Shaping a minibinder for single-stranded DNA-binding protein

The site on this single-stranded DNA-binding protein poses a problem of mixed chemistry. Its strands and loops expose aromatic and aliphatic groups among charged side chains and polar backbone, so a binder must cover the former without depriving the latter of hydrogen bonds. All structures and binding effects described here are computational predictions, and none is a laboratory measurement.

Target sequence: MNKCTQIGRLTKDPETRILAGDNSVTKFTLAVQRRGKKDVADFIPCVAFGKTGEIISAHCKKGAKIGVNGHLQSGSYKAQDGTMKYTLDLIVDEFEFCDSIQR

Starting binder, 78 residues: MSVAEKVEELIRQGAEILREFYGMPREEAEKHADKARRLYRKAGSLEDFIRRLKAADFSPGQFKSLMVFLVERLKARQ

In silico complex, binder last:
Amino acid sequence: MNKCTQIGRLTKDPETRILAGDNSVTKFTLAVQRRGKKDVADFIPCVAFGKTGEIISAHCKKGAKIGVNGHLQSGSYKAQDGTMKYTLDLIVDEFEFCDSIQR
Amino acid sequence: MSVAEKVEELIRQGAEILREFYGMPREEAEKHADKARRLYRKAGSLEDFIRRLKAADFSPGQFKSLMVFLVERLKARQ
Repeated sequence: MNKCTQIGRLTKDPETRILAGDNSVTKFTLAVQRRGKKDVADFIPCVAFGKTGEIISAHCKKGAKIGVNGHLQSGSYKAQDGTMKYTLDLIVDEFEFCDSIQR
Repeated sequence: MSVAEKVEELIRQGAEILREFYGMPREEAEKHADKARRLYRKAGSLEDFIRRLKAADFSPGQFKSLMVFLVERLKARQ
């Protein structure tokens, strides 16, 4: 079973790339505050495809708080200097805005 | 454009995303693109191509997830 839920704040504005055929991919990182540690955060790289990412990009800036769920996806590749780089991303299935002010 | 030409464009864009999001060297990104091209050449349909993409081992696996997403959308438009 590979399921992951995170609630955190964007470290910067999301990055969206528009692709052919009205496709898109969005990348962002969440700062998730570590329990029991003031001023300590874990940084969770996230990737969303299509409309999910477009909605996040349209409504969220640096510092916005969102909840995401999806799954973790690991990987590795050889960098230009010949070393192995290891990746771990959260592939977003669903999200919720957490900073909304109801009036 | 033919279906094959559309698939080639999606593969090229997927490889470019690997370079942009991860700083992956061109040679490494092209290995992923070449693998996807080989899978497409074996496929009898877009649905078969999706099945082959899902079964393949890509690293980073984000390329697989992106390619499956893109090809599923292409299939839906046919």

The binder sets its first helix against target R17, L19 and V25, its fourth against target F49 and Q73, and two loops near target G75 to Q80. Each variant is built on, and compared with, the best design so far, called the template. Swaps always refer to the binder.

Given E20Q, F21L and P25K, the model would expect diminished binding. Binder position 20 trades its salt bridge with target R17 for a hydrogen bond. Binder L21 keeps the ring's neighbors but loses a backbone hydrogen bond to target K27, and binder K25 gives up target Y77. Any of these losses could contribute, and the template stands.

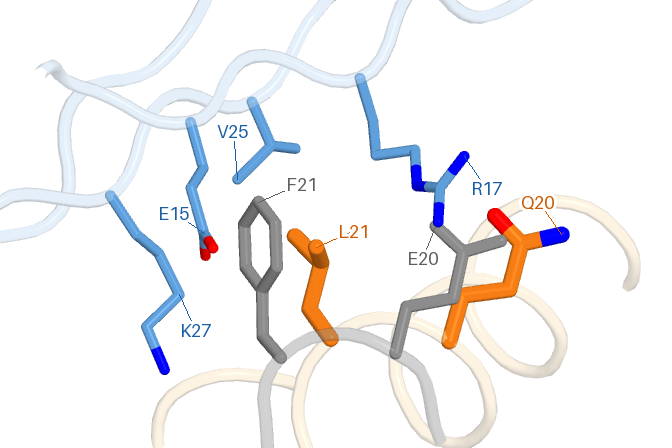
F21L and E20Q near target E15, R17, V25 and K27, with old side chains gray, new ones orange and target residues blue. In every panel, a dashed line is a polar contact in that particular model; the discussion ignores those that don't recur across predictions.

Adding F69Y should make binding tighter. The ring still rests against target F49 and G50, but the tyrosine also meets target N23 and forms hydrogen bonds to the backbone of target S24 and G50. A hydroxyl plausibly suits this polar border of a hydrophobic patch. The variant becomes the template.

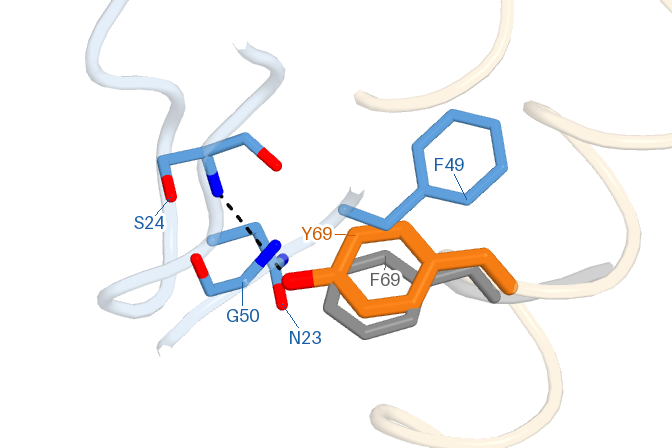
F69Y beside target N23, S24, F49 and G50.

For the P60F variant, the interface is predicted to bind far better. Proline touches only target G75, whereas phenylalanine extends over target S76, Y77 and T87 as well. Binder S59 now pairs backbone to backbone with target S76, and binder Q62 bonds to the backbone of target G75. Both added coverage and release from proline's constraints may help, and the swap is kept.

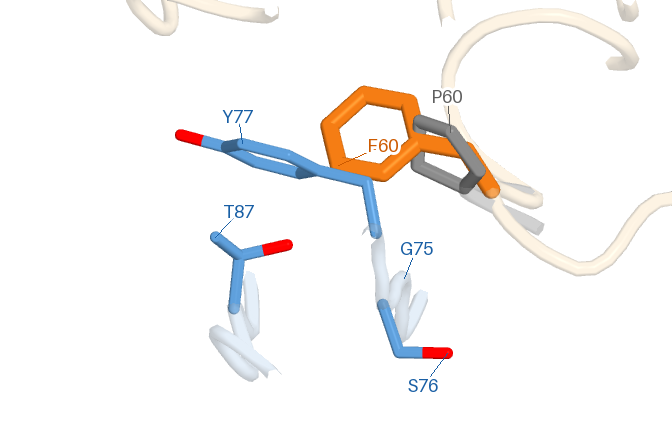
P60F beside target G75, S76, Y77 and T87.

Carrying F60H, S65Q and Y69F, the modelled complex appears about as stable as the template. Histidine covers much the same surface as phenylalanine and hydrogen-bonds to target T87, while binder Q65 adds packing against target Q73. Position 69 loses its hydrogen bonds. Gains may offset losses, though the effects cannot be separated, and none of the swaps is retained.

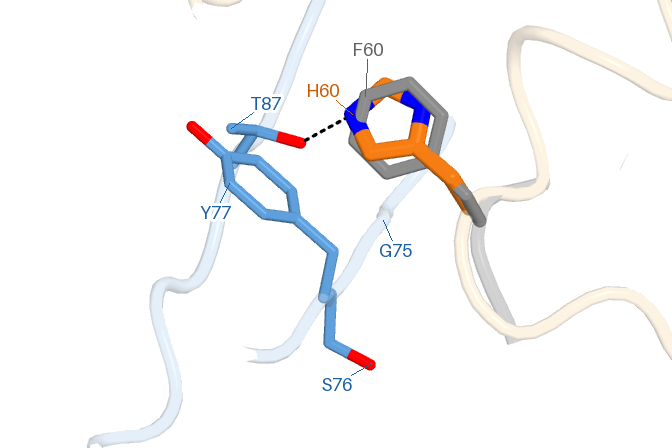
F60H beside target G75, S76, Y77 and T87.

In terms of predicted binding, K42E is neither a gain nor a loss. Neither residue makes steady contact with the target from this spot on the second helix, which probably explains why reversing the charge matters so little. The template keeps lysine.

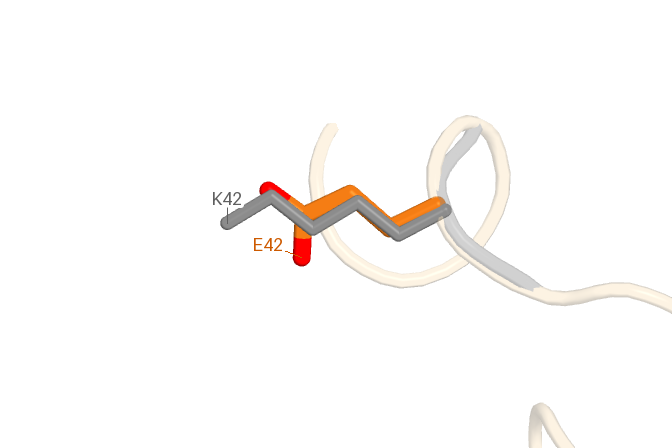
K42E, with no target residue close enough to be drawn.

Q62S appears to have no real effect on computed binding. Glutamine hydrogen-bonds to target T87 and D89 and to the backbone of target Q73 and G75, while serine keeps only the bond to D89. The wider network seems dispensable, perhaps because water serves those groups equally well. Glutamine stays.

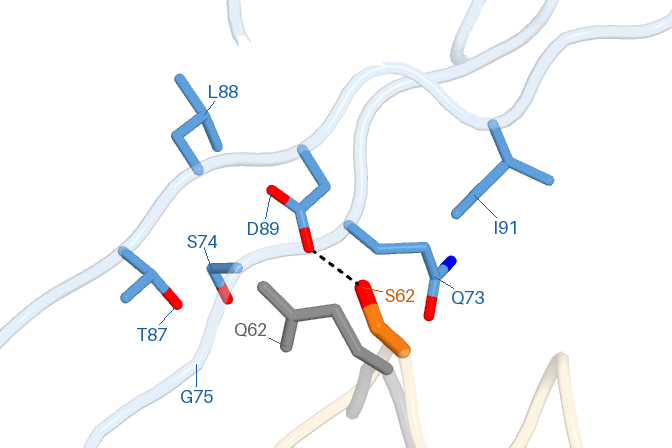
Q62S among target Q73, S74, G75, T87, L88, D89 and I91.

Given F21Y, the model would expect weaker binding. The ring remains against target R17, V25 and K27, and hydrogen bonds appear to the backbone of R17 and with K27, but binder I17 loses target L19. Accommodating the hydroxyl may cost more in packing and desolvation than the bonds repay. The swap is dropped.

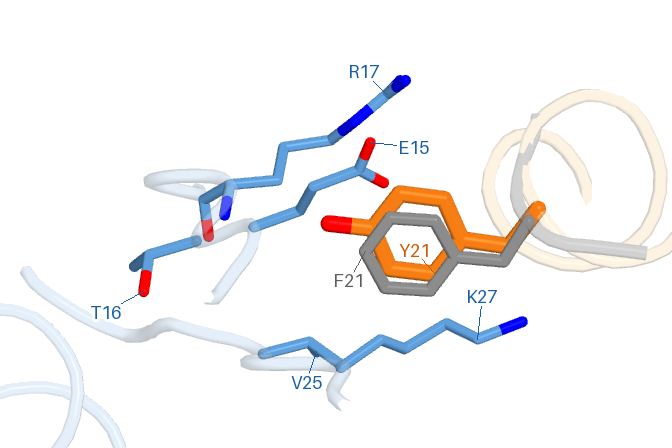
F21Y near target E15, T16, R17, V25 and K27.

Introducing Y69L should make binding far weaker, by the model's estimate. Leucine touches only target F49, giving up target N23 and G50 and all of the tyrosine's hydrogen bonds. Since phenylalanine also reaches G50, the ring's length and flat shape probably matter alongside the hydroxyl. Tyrosine remains.

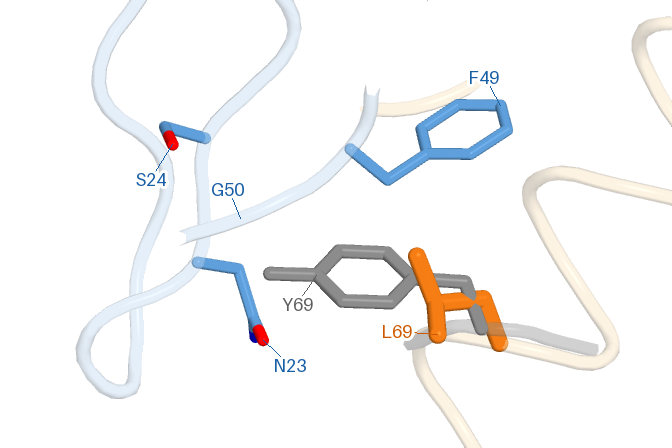
Y69L beside target N23, S24, F49 and G50.

For the F60V variant, the interface is expected to bind about as well as before. Valine retains target G75 and Y77 but loses S76 and T87, while binder Y22 picks up packing against target Y77 and T87. A ring is thus apparently unnecessary here, and the earlier gain may owe much to replacing proline. The template is unchanged.

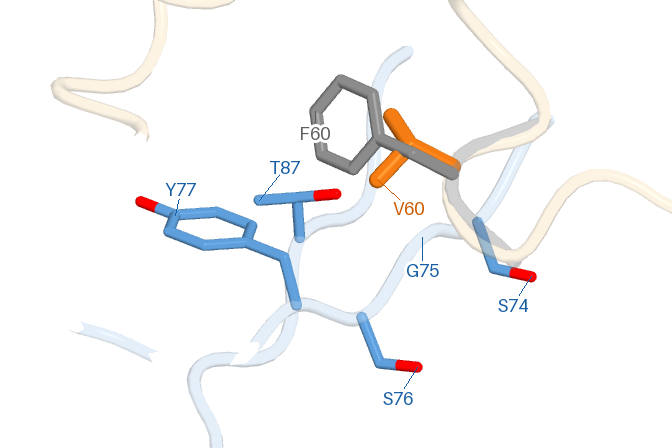
F60V beside target S74, G75, S76, Y77 and T87.

Carrying F60Q, G61N and Y69T, the modelled complex appears less stable than the template. Binder Q60 hydrogen-bonds to target S76 and T87 but leaves Y77. Binder N61 touches target Q73 and still bonds to target S74, though no longer through its own backbone. Binder T69, like leucine, reaches only target F49. The missing ring at 69 is a reasonable suspect, but is not isolated here, and all three swaps are discarded.

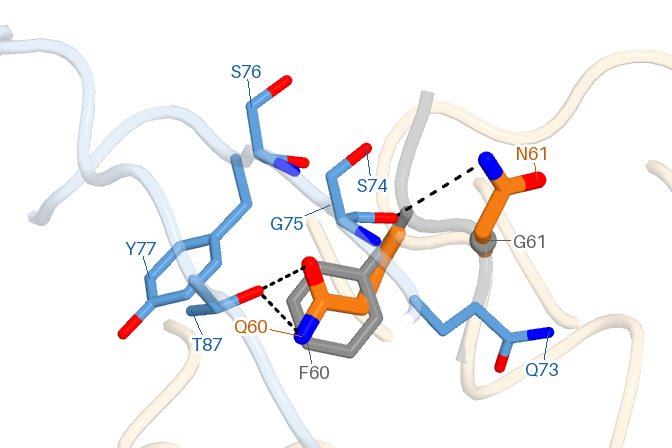
F60Q and G61N near target Q73, S74, G75, S76, Y77 and T87.

In terms of predicted binding, Q13Y is a large step backward. Tyrosine keeps contact with target L19 and A20 but loses glutamine's hydrogen bond to the A20 backbone. Elsewhere, binder Y69 and R73 lose bonds to the backbone of target G50 and G21, respectively. The ring seems to find no new surface in compensation, and the swap is not kept.

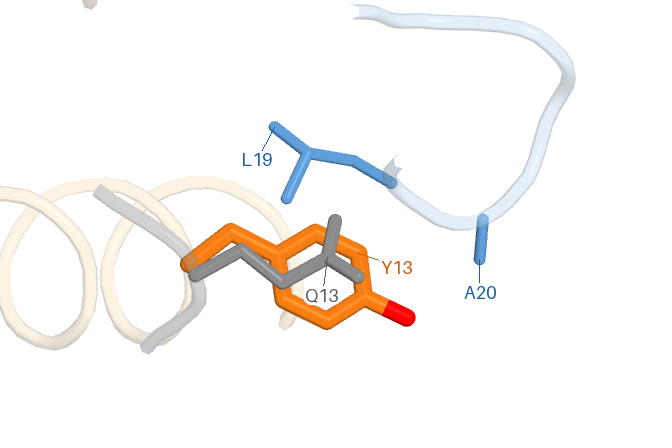
Q13Y beside target L19 and A20.

Together, Q13F, E16Y and F21M appear to improve computed binding. Binder F13 leaves target A20 and lies against target R17, I18, L19, N23, S24 and V25, perhaps entering a space that tyrosine's hydroxyl cannot tolerate. Binder Y16 rests against target R17 and hydrogen-bonds to it, where glutamate had no steady contact. Flexible M21 keeps the old ring's partners and adds target E15. Binder E20 loses its salt bridge to R17, but broader packing may outweigh this. No single swap can claim the gain, and all three enter the template.

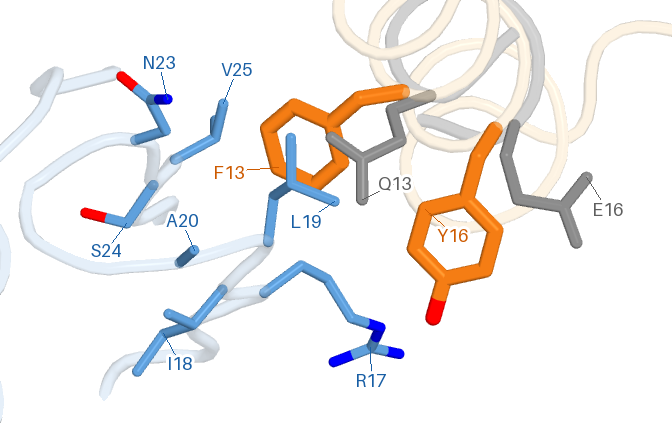
Q13F and E16Y near target R17, I18, L19, A20, N23, S24 and V25.

Given E9G, the model would expect essentially unaltered binding. Glutamate leans on target L19, which glycine scarcely reaches, so this peripheral contact seems to contribute little. The template keeps glutamate.

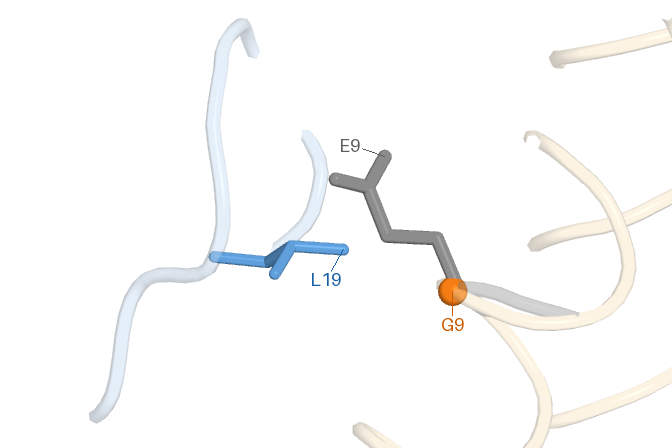
E9G beside target L19.

Adding G23Q should leave predicted binding much the same. Either residue only grazes target Y77 from this binder loop, so the longer side chain finds no useful partner. Glycine stays.

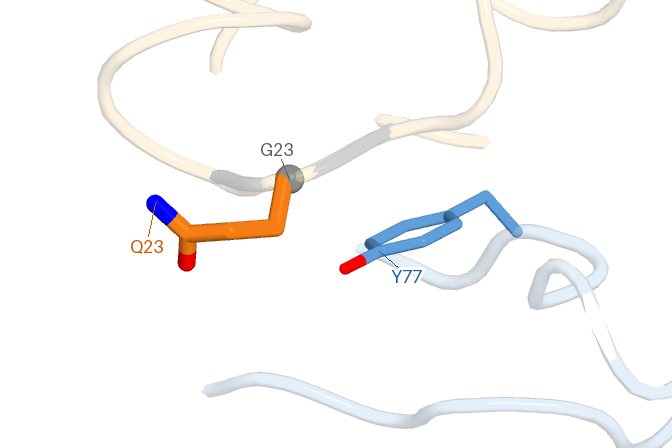
G23Q near target Y77.

For the E9V variant, the modelled interface binds no differently. Valine meets target L19 just as glutamate does, and its hydrophobicity brings no evident benefit. As with glycine, the position seems permissive, and the template stands.

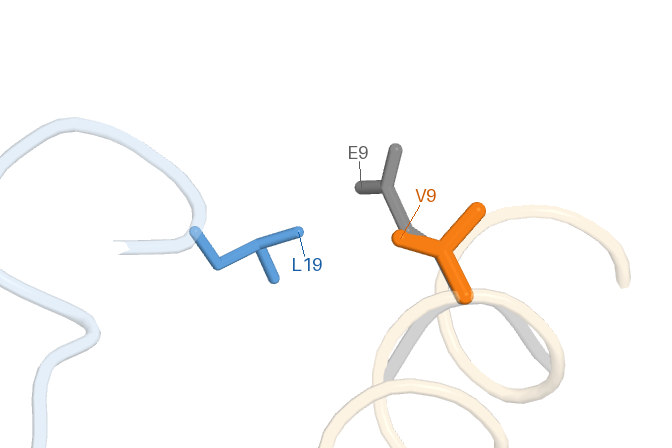
E9V beside target L19.

Carrying I17Y, E20Q and R73M, the predicted complex appears far less stable than the template. Binder Y17 keeps target V25 but loses target R17, and binder F13 loses target I18 and S24, suggesting that the larger residue disturbs its neighbor. Binder M73 forfeits arginine's salt bridge to target D22 and hydrogen bond to target N23. Position 20 had little contact left to lose, so the other two swaps are likelier causes, though neither is isolated. None is retained.

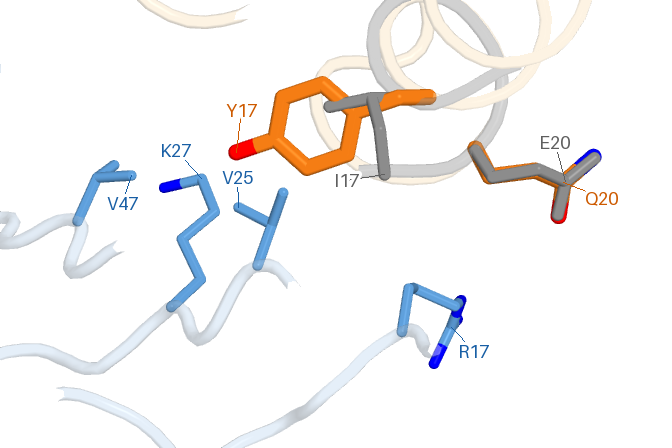
I17Y and E20Q near target R17, V25, K27 and V47.

The best design overall combines F69Y, P60F, Q13F, E16Y and F21M. It is predicted to bind far better than the starting binder, with a confidently modelled interface.

Final binder: MSVAEKVEELIRFGAYILREMYGMPREEAEKHADKARRLYRKAGSLEDFIRRLKAADFSFGQFKSLMVYLVERLKARQ

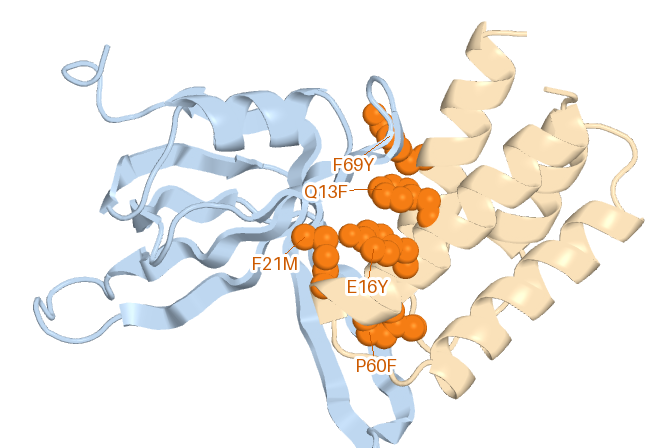
The final complex, with the target pale blue, the binder pale orange and side chains that differ from the start as orange spheres.

The predictions favor an aromatic ring at binder position 69, preferably tyrosine, covering target F49 and G50 and bonding to nearby backbone (that of target D22 in the final model). Leucine is disfavored there, and threonine may be too. At position 60 they favor phenylalanine or valine over proline, against target G75 and Y77. Along the first helix they favor F13, Y16 and M21 as a set, covering the surface around target R17, L19 and V25, and they disfavor tyrosine at 13 or 21 where it was tried. Binder I17 and R73, the latter paired with target D22, are prudently kept, although the evidence comes from a combined variant. Positions 9, 23, 42 and 62 tolerate the swaps tried. Overall, the modelled target rewards well-fitted side-chain coverage more consistently than extra hydrogen bonds.